The target is a KTSC domain-containing protein, or possibly one domain of it. The site of interest combines a helical face with neighboring strands and loops, and the binder is an antibody Fv.

The target's sequence is: MNGNIEIKEWSTNDFKGKVAQRLMTDRVRFCYDPEQGIVFTAPEEYVKELIYKLMVCDGVKRRPNIYEYNK

The starting design is: VH: QVQLVQSGGEVKKPGASVKVSCKASGYNIDYSIISWVRQAPGQGLEWMGWIFSLFGLRNYEQKFQGRVTMTTDTSTGTAYMELRSLTSDDTAVYYCARANNDDGSIYGDLYMAVWGQGTTVTVSS VL: DIQLTQSPDSLAVSLGERATINCKSSQSLYSKYQKKNLLAWYQQKPGQPPKLLIYWASTLESGVPDRFSGSGSGTDFTLTISSLQAEDVAVYYCQQDYSLPLTFGGGTKVDIK

This is the structural model for those sequences.
Amino acid sequence: MNGNIEIKEWSTNDFKGKVAQRLMTDRVRFCYDPEQGIVFTAPEEYVKELIYKLMVCDGVKRRPNIYEYNK
Amino acid sequence: QVQLVQSGGEVKKPGASVKVSCKASGYNIDYSIISWVRQAPGQGLEWMGWIFSLFGLRNYEQKFQGRVTMTTDTSTGTAYMELRSLTSDDTAVYYCARANNDDGSIYGDLYMAVWGQGTTVTVSS
Amino acid sequence: DIQLTQSPDSLAVSLGERATINCKSSQSLYSKYQKKNLLAWYQQKPGQPPKLLIYWASTLESGVPDRFSGSGSGTDFTLTISSLQAEDVAVYYCQQDYSLPLTFGGGTKVDIK
Repeated sequence: MNGNIEIKEWSTNDFKGKVAQRLMTDRVRFCYDPEQGIVFTAPEEYVKELIYKLMVCDGVKRRPNIYEYNK
Repeated sequence: QVQLVQSGGEVKKPGASVKVSCKASGYNIDYSIISWVRQAPGQGLEWMGWIFSLFGLRNYEQKFQGRVTMTTDTSTGTAYMELRSLTSDDTAVYYCARANNDDGSIYGDLYMAVWGQGTTVTVSS
Repeated sequence: DIQLTQSPDSLAVSLGERATINCKSSQSLYSKYQKKNLLAWYQQKPGQPPKLLIYWASTLESGVPDRFSGSGSGTDFTLTISSLQAEDVAVYYCQQDYSLPLTFGGGTKVDIK
């Protein structure tokens, strides 16, 4: 158990199919709301890797906007 | 309250295809992750793949790649699994199952909380 | 792919006695993001679909009697029936939810001695 990893809540409406596919593959739970988009919990380091993979491996044309979600 | 009702048993010859249906009641099937699992006579459980229609996603176990197609029909609330080029090794009971999500809006857990009754497919010459 | 090995293949237990079923994974099932071991247990009676008993290794599914419990972590997991009832005669399967493809253990048949 790594007690130093801070888990945050994130939201995005960008590239939802590719984001959902990555979250499913990585076994990360998420919610979907049509207004807020995909909402998931993860460390910031995971989100940085996710953005990298979306751009480099999945061919998205711009950097996805993935925001820290504030309930 | 949530139910999955599958189509009836089928007998097929080698080389044919089978399409098993799984009708969902009590929720919108597009917002569900539906897995397909089969069980050969006297054998254990074998996961075949899942479909998540909300995002247009499918994931098939490699053994079935090229032979299986999983689809949904939103207007009827029905999921389908088609298995092509059947052999006697495909004789099994085929189950559809819904991944657990307390209200259908939380995704990612793929353990299977709701199961259809099963569809027996027998492949013989 | 993650292999799950169940033991024993079958066991016979007297009514009211404890039944213990083991499941060993070829790799750790612990998710650091969810802080859970991603293992489920199913019960299957003849002619019926599997029924979910336990998820996240130790969380009891709603409506499942509390004589069923799950324990273990990492690679070693146990399903325990504290006081076997007649209706518990079934085959029990573990299943990992850690990575794709999803895989099941080979099953453990539980009978009354």

Every structure and outcome here is a computer prediction, not a measurement. Binder residues are marked HC for heavy chain or LC for light chain, numbered sequentially along each. Unmarked residues belong to the target, where we will watch helical Ala20 and Met24, loop residues Arg27 and Arg29, and strand residues Phe30 and Tyr32.

## Step 1: HC 106 and 110

We begin in CDR-H3 with HC Ile106Met and HC Leu110Asp. The isoleucine grazes Arg29, Phe30 and Cys31, while the leucine rests against Met24 and Arg27. If this pair is tested, it should come out about level with the running best, so we keep the starting design.

The methionine settles against those same three residues, and the aspartate forms a salt bridge with Arg27 but leaves Met24. Gains and losses may cancel.

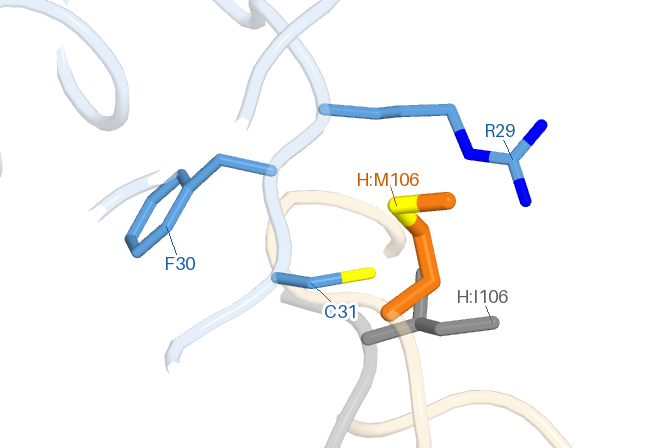
HC Ile106Met beside Arg29, Phe30 and Cys31, with the old side chain gray, the new one orange and target residues blue. These views use one predicted model apiece and draw its polar contacts as dashes; the description keeps to bonds found in a majority of the models.

## Step 2: HC 55

Next is HC Phe55Tyr, in CDR-H2. The phenylalanine nestles among Lys16, Gly17, Ala20, Phe30, Tyr32 and Ile38. In this variant, the binder's predicted hold on the target is weaker.

Tyrosine keeps all those neighbors except Tyr32. Its added hydroxyl probably fits poorly in a snug, largely nonpolar pocket.

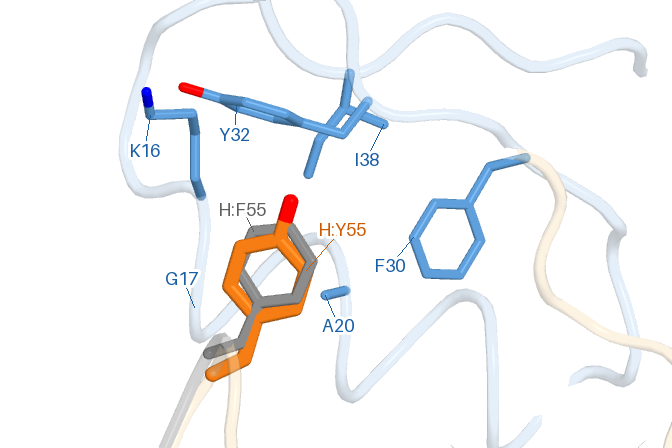
HC Phe55Tyr among Lys16, Gly17, Ala20, Phe30, Tyr32 and Ile38.

## Step 3: HC 57

In the same loop, HC Leu57Tyr replaces a leucine lying against Ala20 and Gln21. With this change, the complex is expected to form less readily.

Only the Gln21 contact remains. The long, flat ring may be unable to approach the helix as leucine does.

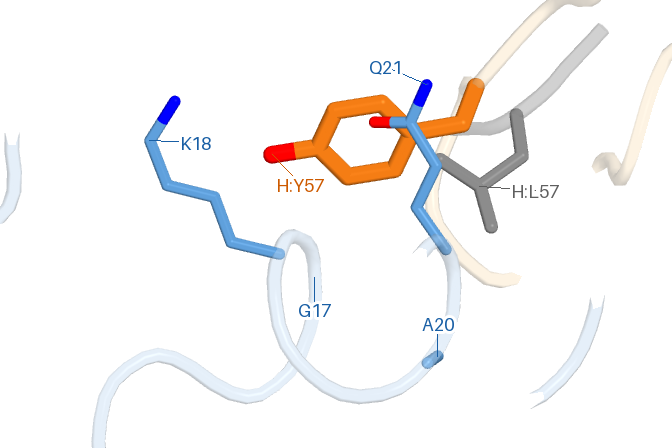
HC Leu57Tyr near Gly17, Lys18, Ala20 and Gln21.

## Step 4: HC 109 and LC 33

Now we combine HC Asp109Lys with LC Tyr33Arg. The aspartate makes a salt bridge with Arg29, and the CDR-L1 tyrosine contacts Val28, Pro43 and Tyr46. The pair is predicted to land far behind the running best.

No reliable binding geometry emerges. Reversing a charge beside Arg29 and removing an aromatic contact could each contribute.

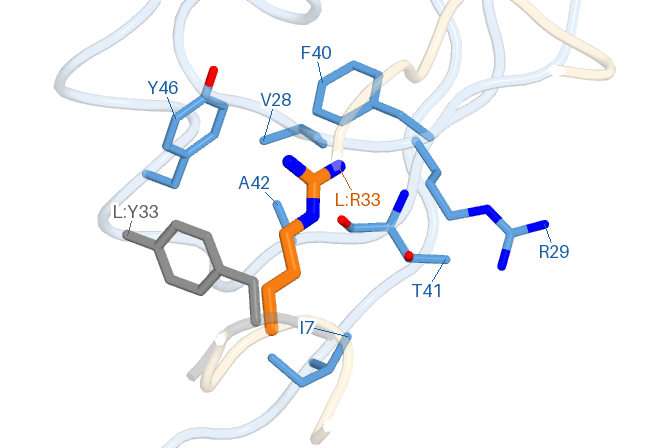
LC Tyr33Arg, laid onto the earlier design's pose, near Val28, Arg29 and Tyr46.

## Step 5: HC 108 and 109

Here we have HC Gly108Lys and HC Asp109Glu. The glycine's backbone hydrogen-bonds to Arg27, and the aspartate pairs with Arg29. The variant's modelled grip is weaker.

Lysine lies against Arg29, while glutamate finds no lasting partner. Some packing appears elsewhere, but LC Trp56 leaves Arg29 and LC Asp97 loses its salt bridge to Arg27. Keeping a negative charge seems insufficient when the loop around it changes.

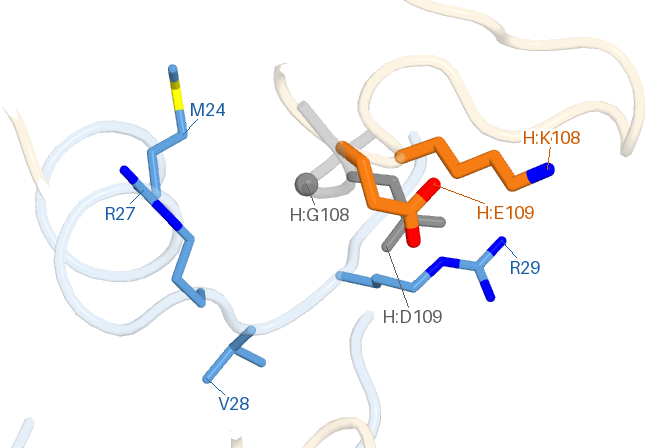
HC Gly108Lys and HC Asp109Glu near Met24, Arg27, Val28 and Arg29.

## Step 6: HC 107 and 108

Consider HC Tyr107Arg with HC Gly108Ile. The tyrosine leans on Phe30, their backbones hydrogen-bonded, and the glycine bonds to Arg27. If the binder undergoes both changes, its complex is predicted to form far less readily.

The binder cannot be placed with confidence. Added positive charge near the arginines, or a branched residue replacing flexible glycine, might disrupt this loop.

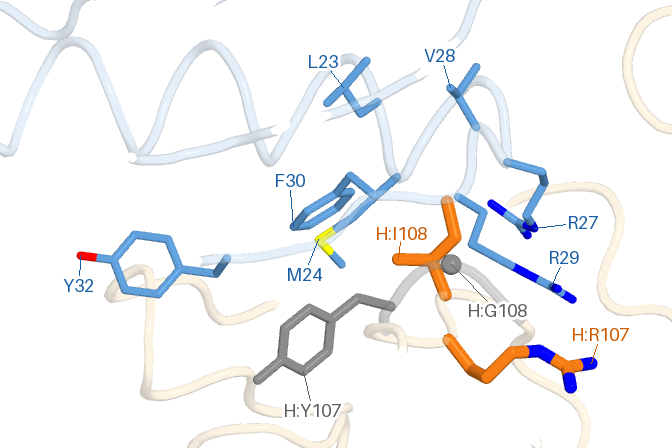
HC Tyr107Arg and HC Gly108Ile near Arg27, Arg29 and Phe30.

## Step 7: HC 55 and LC 98

This step pairs HC Phe55Arg with LC Tyr98Ile. The phenylalanine fills its pocket, while the CDR-L3 tyrosine only brushes Arg27. If tested, the pair should come out far behind the running best.

There is no trustworthy arrangement to inspect. Burying a charge in the pocket is a plausible cause, though the pairing leaves that open.

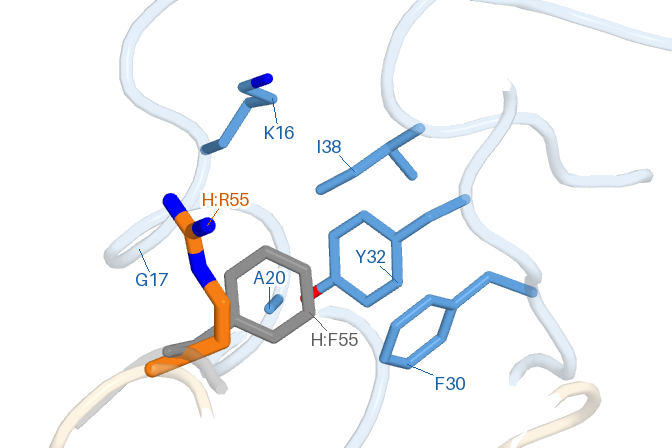
HC Phe55Arg among Lys16, Gly17, Ala20, Phe30, Tyr32 and Ile38.

## Step 8: HC 55

HC Phe55Lys alters only the ring sitting between the target's helix and strands. The binder's predicted hold is much weaker.

Again the placement is uncertain, this time from a single change. The pocket, bordered by Lys16, appears unsuited to a flexible, positive side chain.

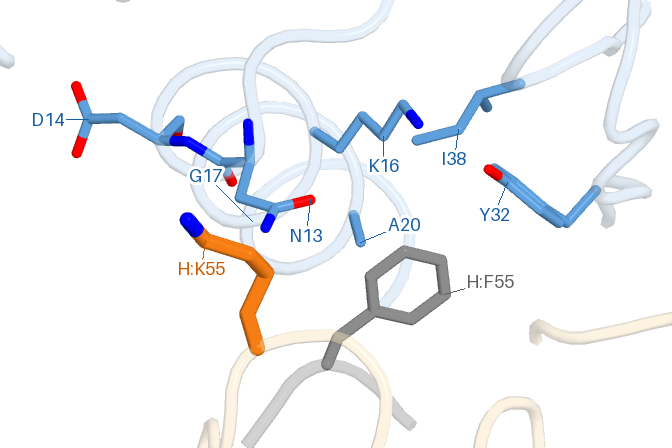
HC Phe55Lys near Lys16, Gly17, Ala20, Tyr32 and Ile38.

## Step 9: HC 109 and 110

Take HC Asp109Tyr and HC Leu110Ile, replacing the salt bridge to Arg29 and the leucine against Met24 and Arg27. The complex is expected to form less readily.

Tyrosine lies along Arg29 and hydrogen-bonds to the Arg27 backbone, but isoleucine makes no steady contact, and HC Gly108 loses its bond. New contacts from HC Phe52, LC Leu38 and LC Tyr98 apparently cannot repay the lost charge pairing and packing.

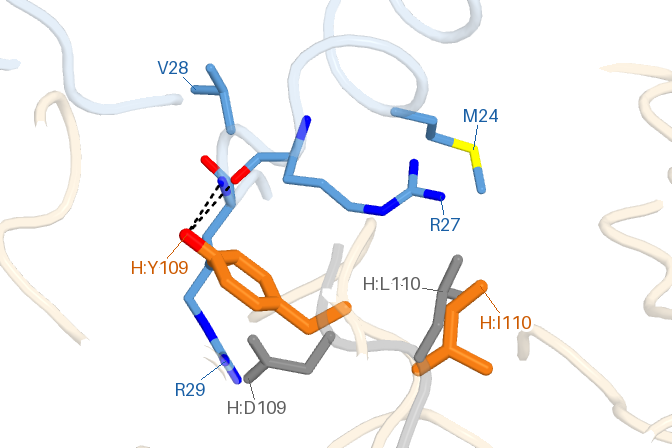
HC Asp109Tyr and HC Leu110Ile near Met24, Arg27, Val28 and Arg29.

## Step 10: HC 55 and LC 98

HC Phe55Leu and LC Tyr98Phe change the pocket's occupant and the tyrosine skimming Arg27. Together they are predicted to fall behind the running best.

Leucine retains only Tyr32. LC Phe98 still skims Arg27, which LC Leu38 now contacts. The underfilled pocket is the likelier problem, suggesting that being hydrophobic is not enough there.

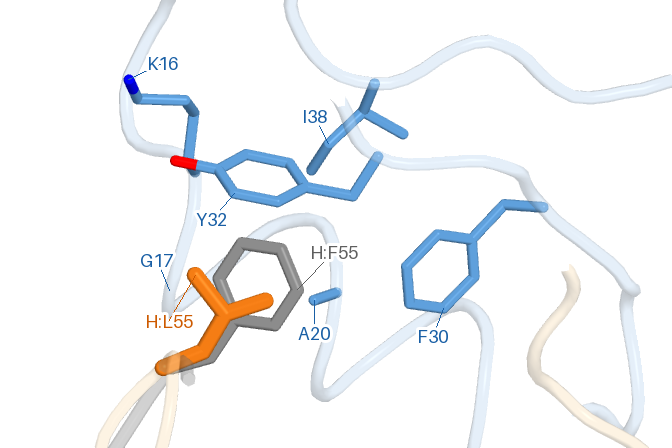
HC Phe55Leu among Lys16, Gly17, Ala20, Phe30, Tyr32 and Ile38.

## Step 11: LC 98

LC Tyr98Leu, on its own, replaces the ring at the fringe of Arg27. In this variant, the predicted hold is stronger, and it becomes the running best.

Leucine also just grazes Arg27, so the contacts do not explain the gain.

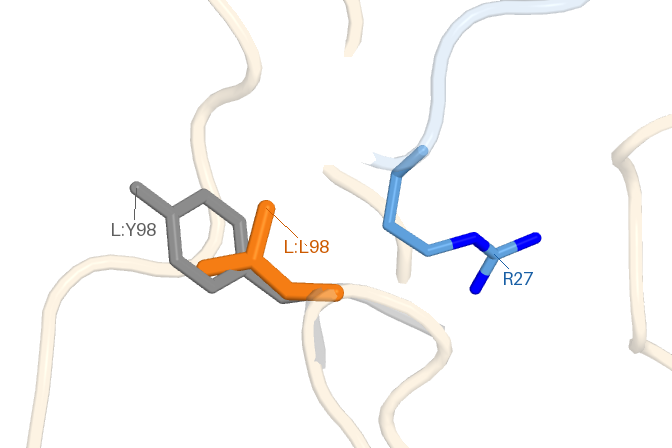
LC Tyr98Leu beside Arg27.

## Step 12: LC 97

Next door, LC Asp97Arg replaces a residue that holds Arg27 through both a salt bridge and a backbone hydrogen bond. The complex is predicted to form far less readily.

No dependable binding mode is found. The change probably turns attraction to Arg27 into repulsion.

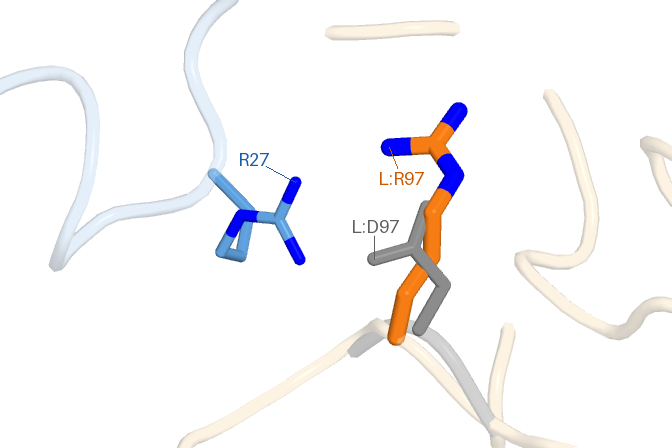
LC Asp97Arg, laid onto the earlier design's pose, beside Arg27.

## Step 13: HC 55

We revisit HC Phe55Tyr, now with LC Leu98 present and the phenylalanine still in its pocket. If tested, this should come out far behind the running best.

Tyrosine again loses Tyr32, while LC Leu38 picks up Arg27. The pocket seems to disfavor the hydroxyl in both backgrounds.

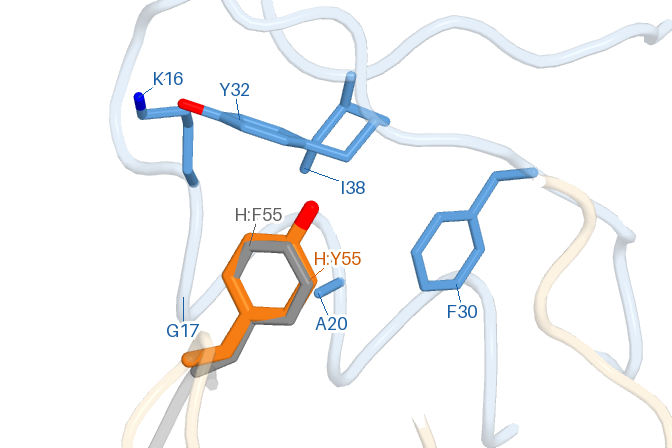
HC Phe55Tyr among Lys16, Gly17, Ala20, Phe30, Tyr32 and Ile38.

## Step 14: HC 105 and LC 100

Now come HC Ser105Leu and LC Leu100Asp. The CDR-H3 serine lightly touches Phe30, Cys31 and Tyr32, and the CDR-L3 leucine has no lasting contact. The variant's computed hold is stronger, so both changes join the running best.

The aspartate adds a salt bridge to Arg27, while the new leucine merely brushes Phe30 and Cys31. LC Leu38 also meets Arg27, and HC Gly108 loses its bond to it. The salt bridge is an attractive explanation, but neither change is tested alone.

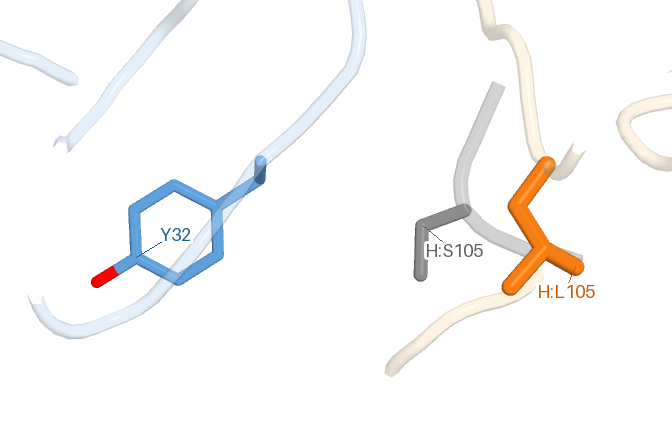
HC Ser105Leu near Tyr32.

## Step 15: LC 36

LC Lys36Arg alters a CDR-L1 residue with no steady target contact. The complex is expected to form about as readily, and the running best stays.

The arginine comes close to Arg29. This like charge may be tolerated because the position was already positive and peripheral.

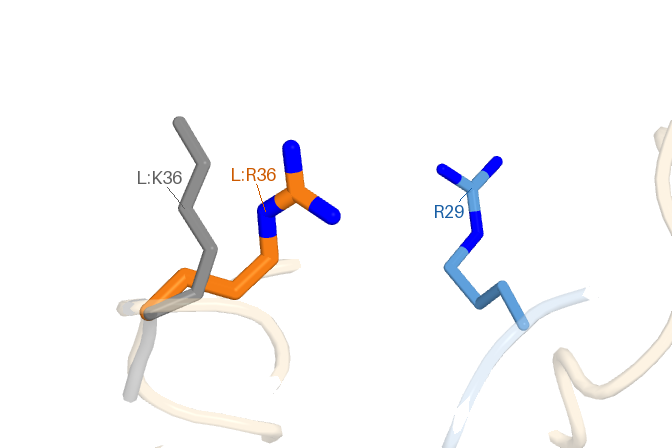
LC Lys36Arg near Arg29.

## Step 16: HC 111

HC Tyr111Phe removes a hydroxyl from a CDR-H3 residue that makes no consistent contact. It is predicted to come out roughly level with the running best, and is not kept.

Phenylalanine also stays clear of the target, so the hydroxyl probably matters little.

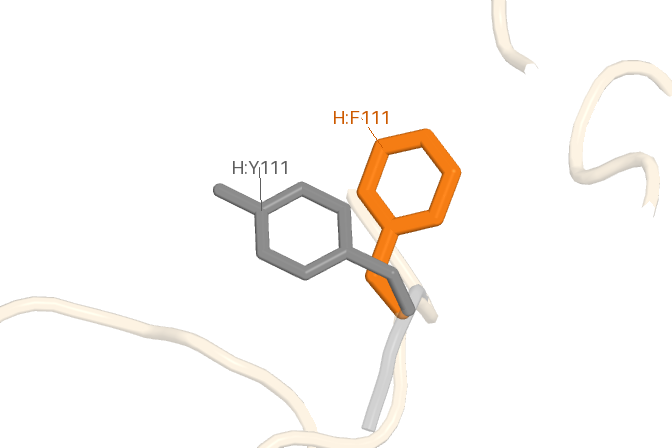
HC Tyr111Phe, with no target residue close enough to draw.

## Step 17: HC 103 and 105

HC Asp103Gly and HC Leu105Val replace an aspartate without a steady partner and the leucine brushing Phe30 and Cys31. The modelled hold is essentially unchanged, and neither is carried forward.

Glycine finds no partner either, and valine lightly touches Phe30, Cys31 and Tyr32. Both positions appear peripheral.

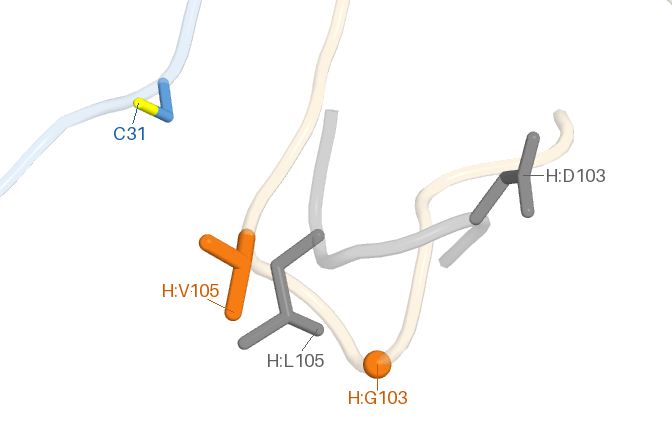
HC Asp103Gly and HC Leu105Val, with Cys31 drawn.

## What the target wants

The overall best comes from step 14 and carries LC Tyr98Leu, HC Ser105Leu and LC Leu100Asp. It is predicted to bind far better than the start, with a confidently modelled interface.

Its sequence is: VH: QVQLVQSGGEVKKPGASVKVSCKASGYNIDYSIISWVRQAPGQGLEWMGWIFSLFGLRNYEQKFQGRVTMTTDTSTGTAYMELRSLTSDDTAVYYCARANNDDGLIYGDLYMAVWGQGTTVTVSS VL: DIQLTQSPDSLAVSLGERATINCKSSQSLYSKYQKKNLLAWYQQKPGQPPKLLIYWASTLESGVPDRFSGSGSGTDFTLTISSLQAEDVAVYYCQQDLSDPLTFGGGTKVDIK

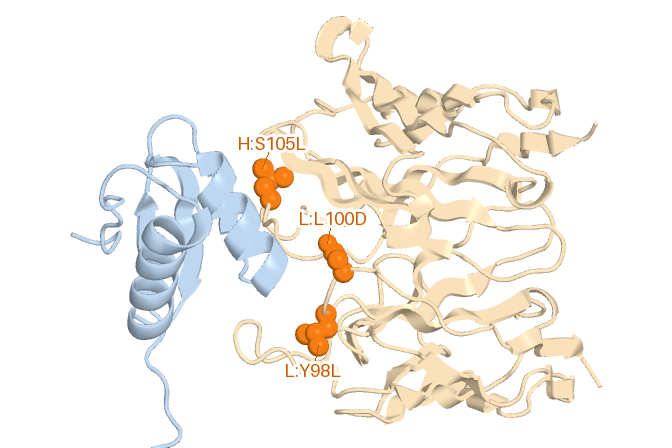
The whole final complex, with the target pale blue, the binder pale orange and side chains differing from the start as orange spheres.

The predictions favor phenylalanine at HC 55, filling the pocket between helix and strands, and leucine at HC 57 against Ala20 and Gln21. They favor aspartates facing the arginines: LC 97 and LC 100 for Arg27, and HC 109 for Arg29. Leucine is preferred to tyrosine at LC 98, for unclear reasons.

Around these, the modelled interface covers Met24 with HC Ile33, HC Trp50, HC Phe52 and HC Leu110. HC Tyr107 pairs with the Phe30 backbone, and LC Tyr33 rests on Val28, Pro43 and Tyr46, though none of these is tested alone.

The predictions argue against a hydroxyl, a positive charge or a smaller side chain at HC 55, and against tyrosine at HC 57. They also disfavor reversing the charges that face the arginines, and every variant that replaces HC Gly108 or HC Asp109 falls behind, always with a second change present.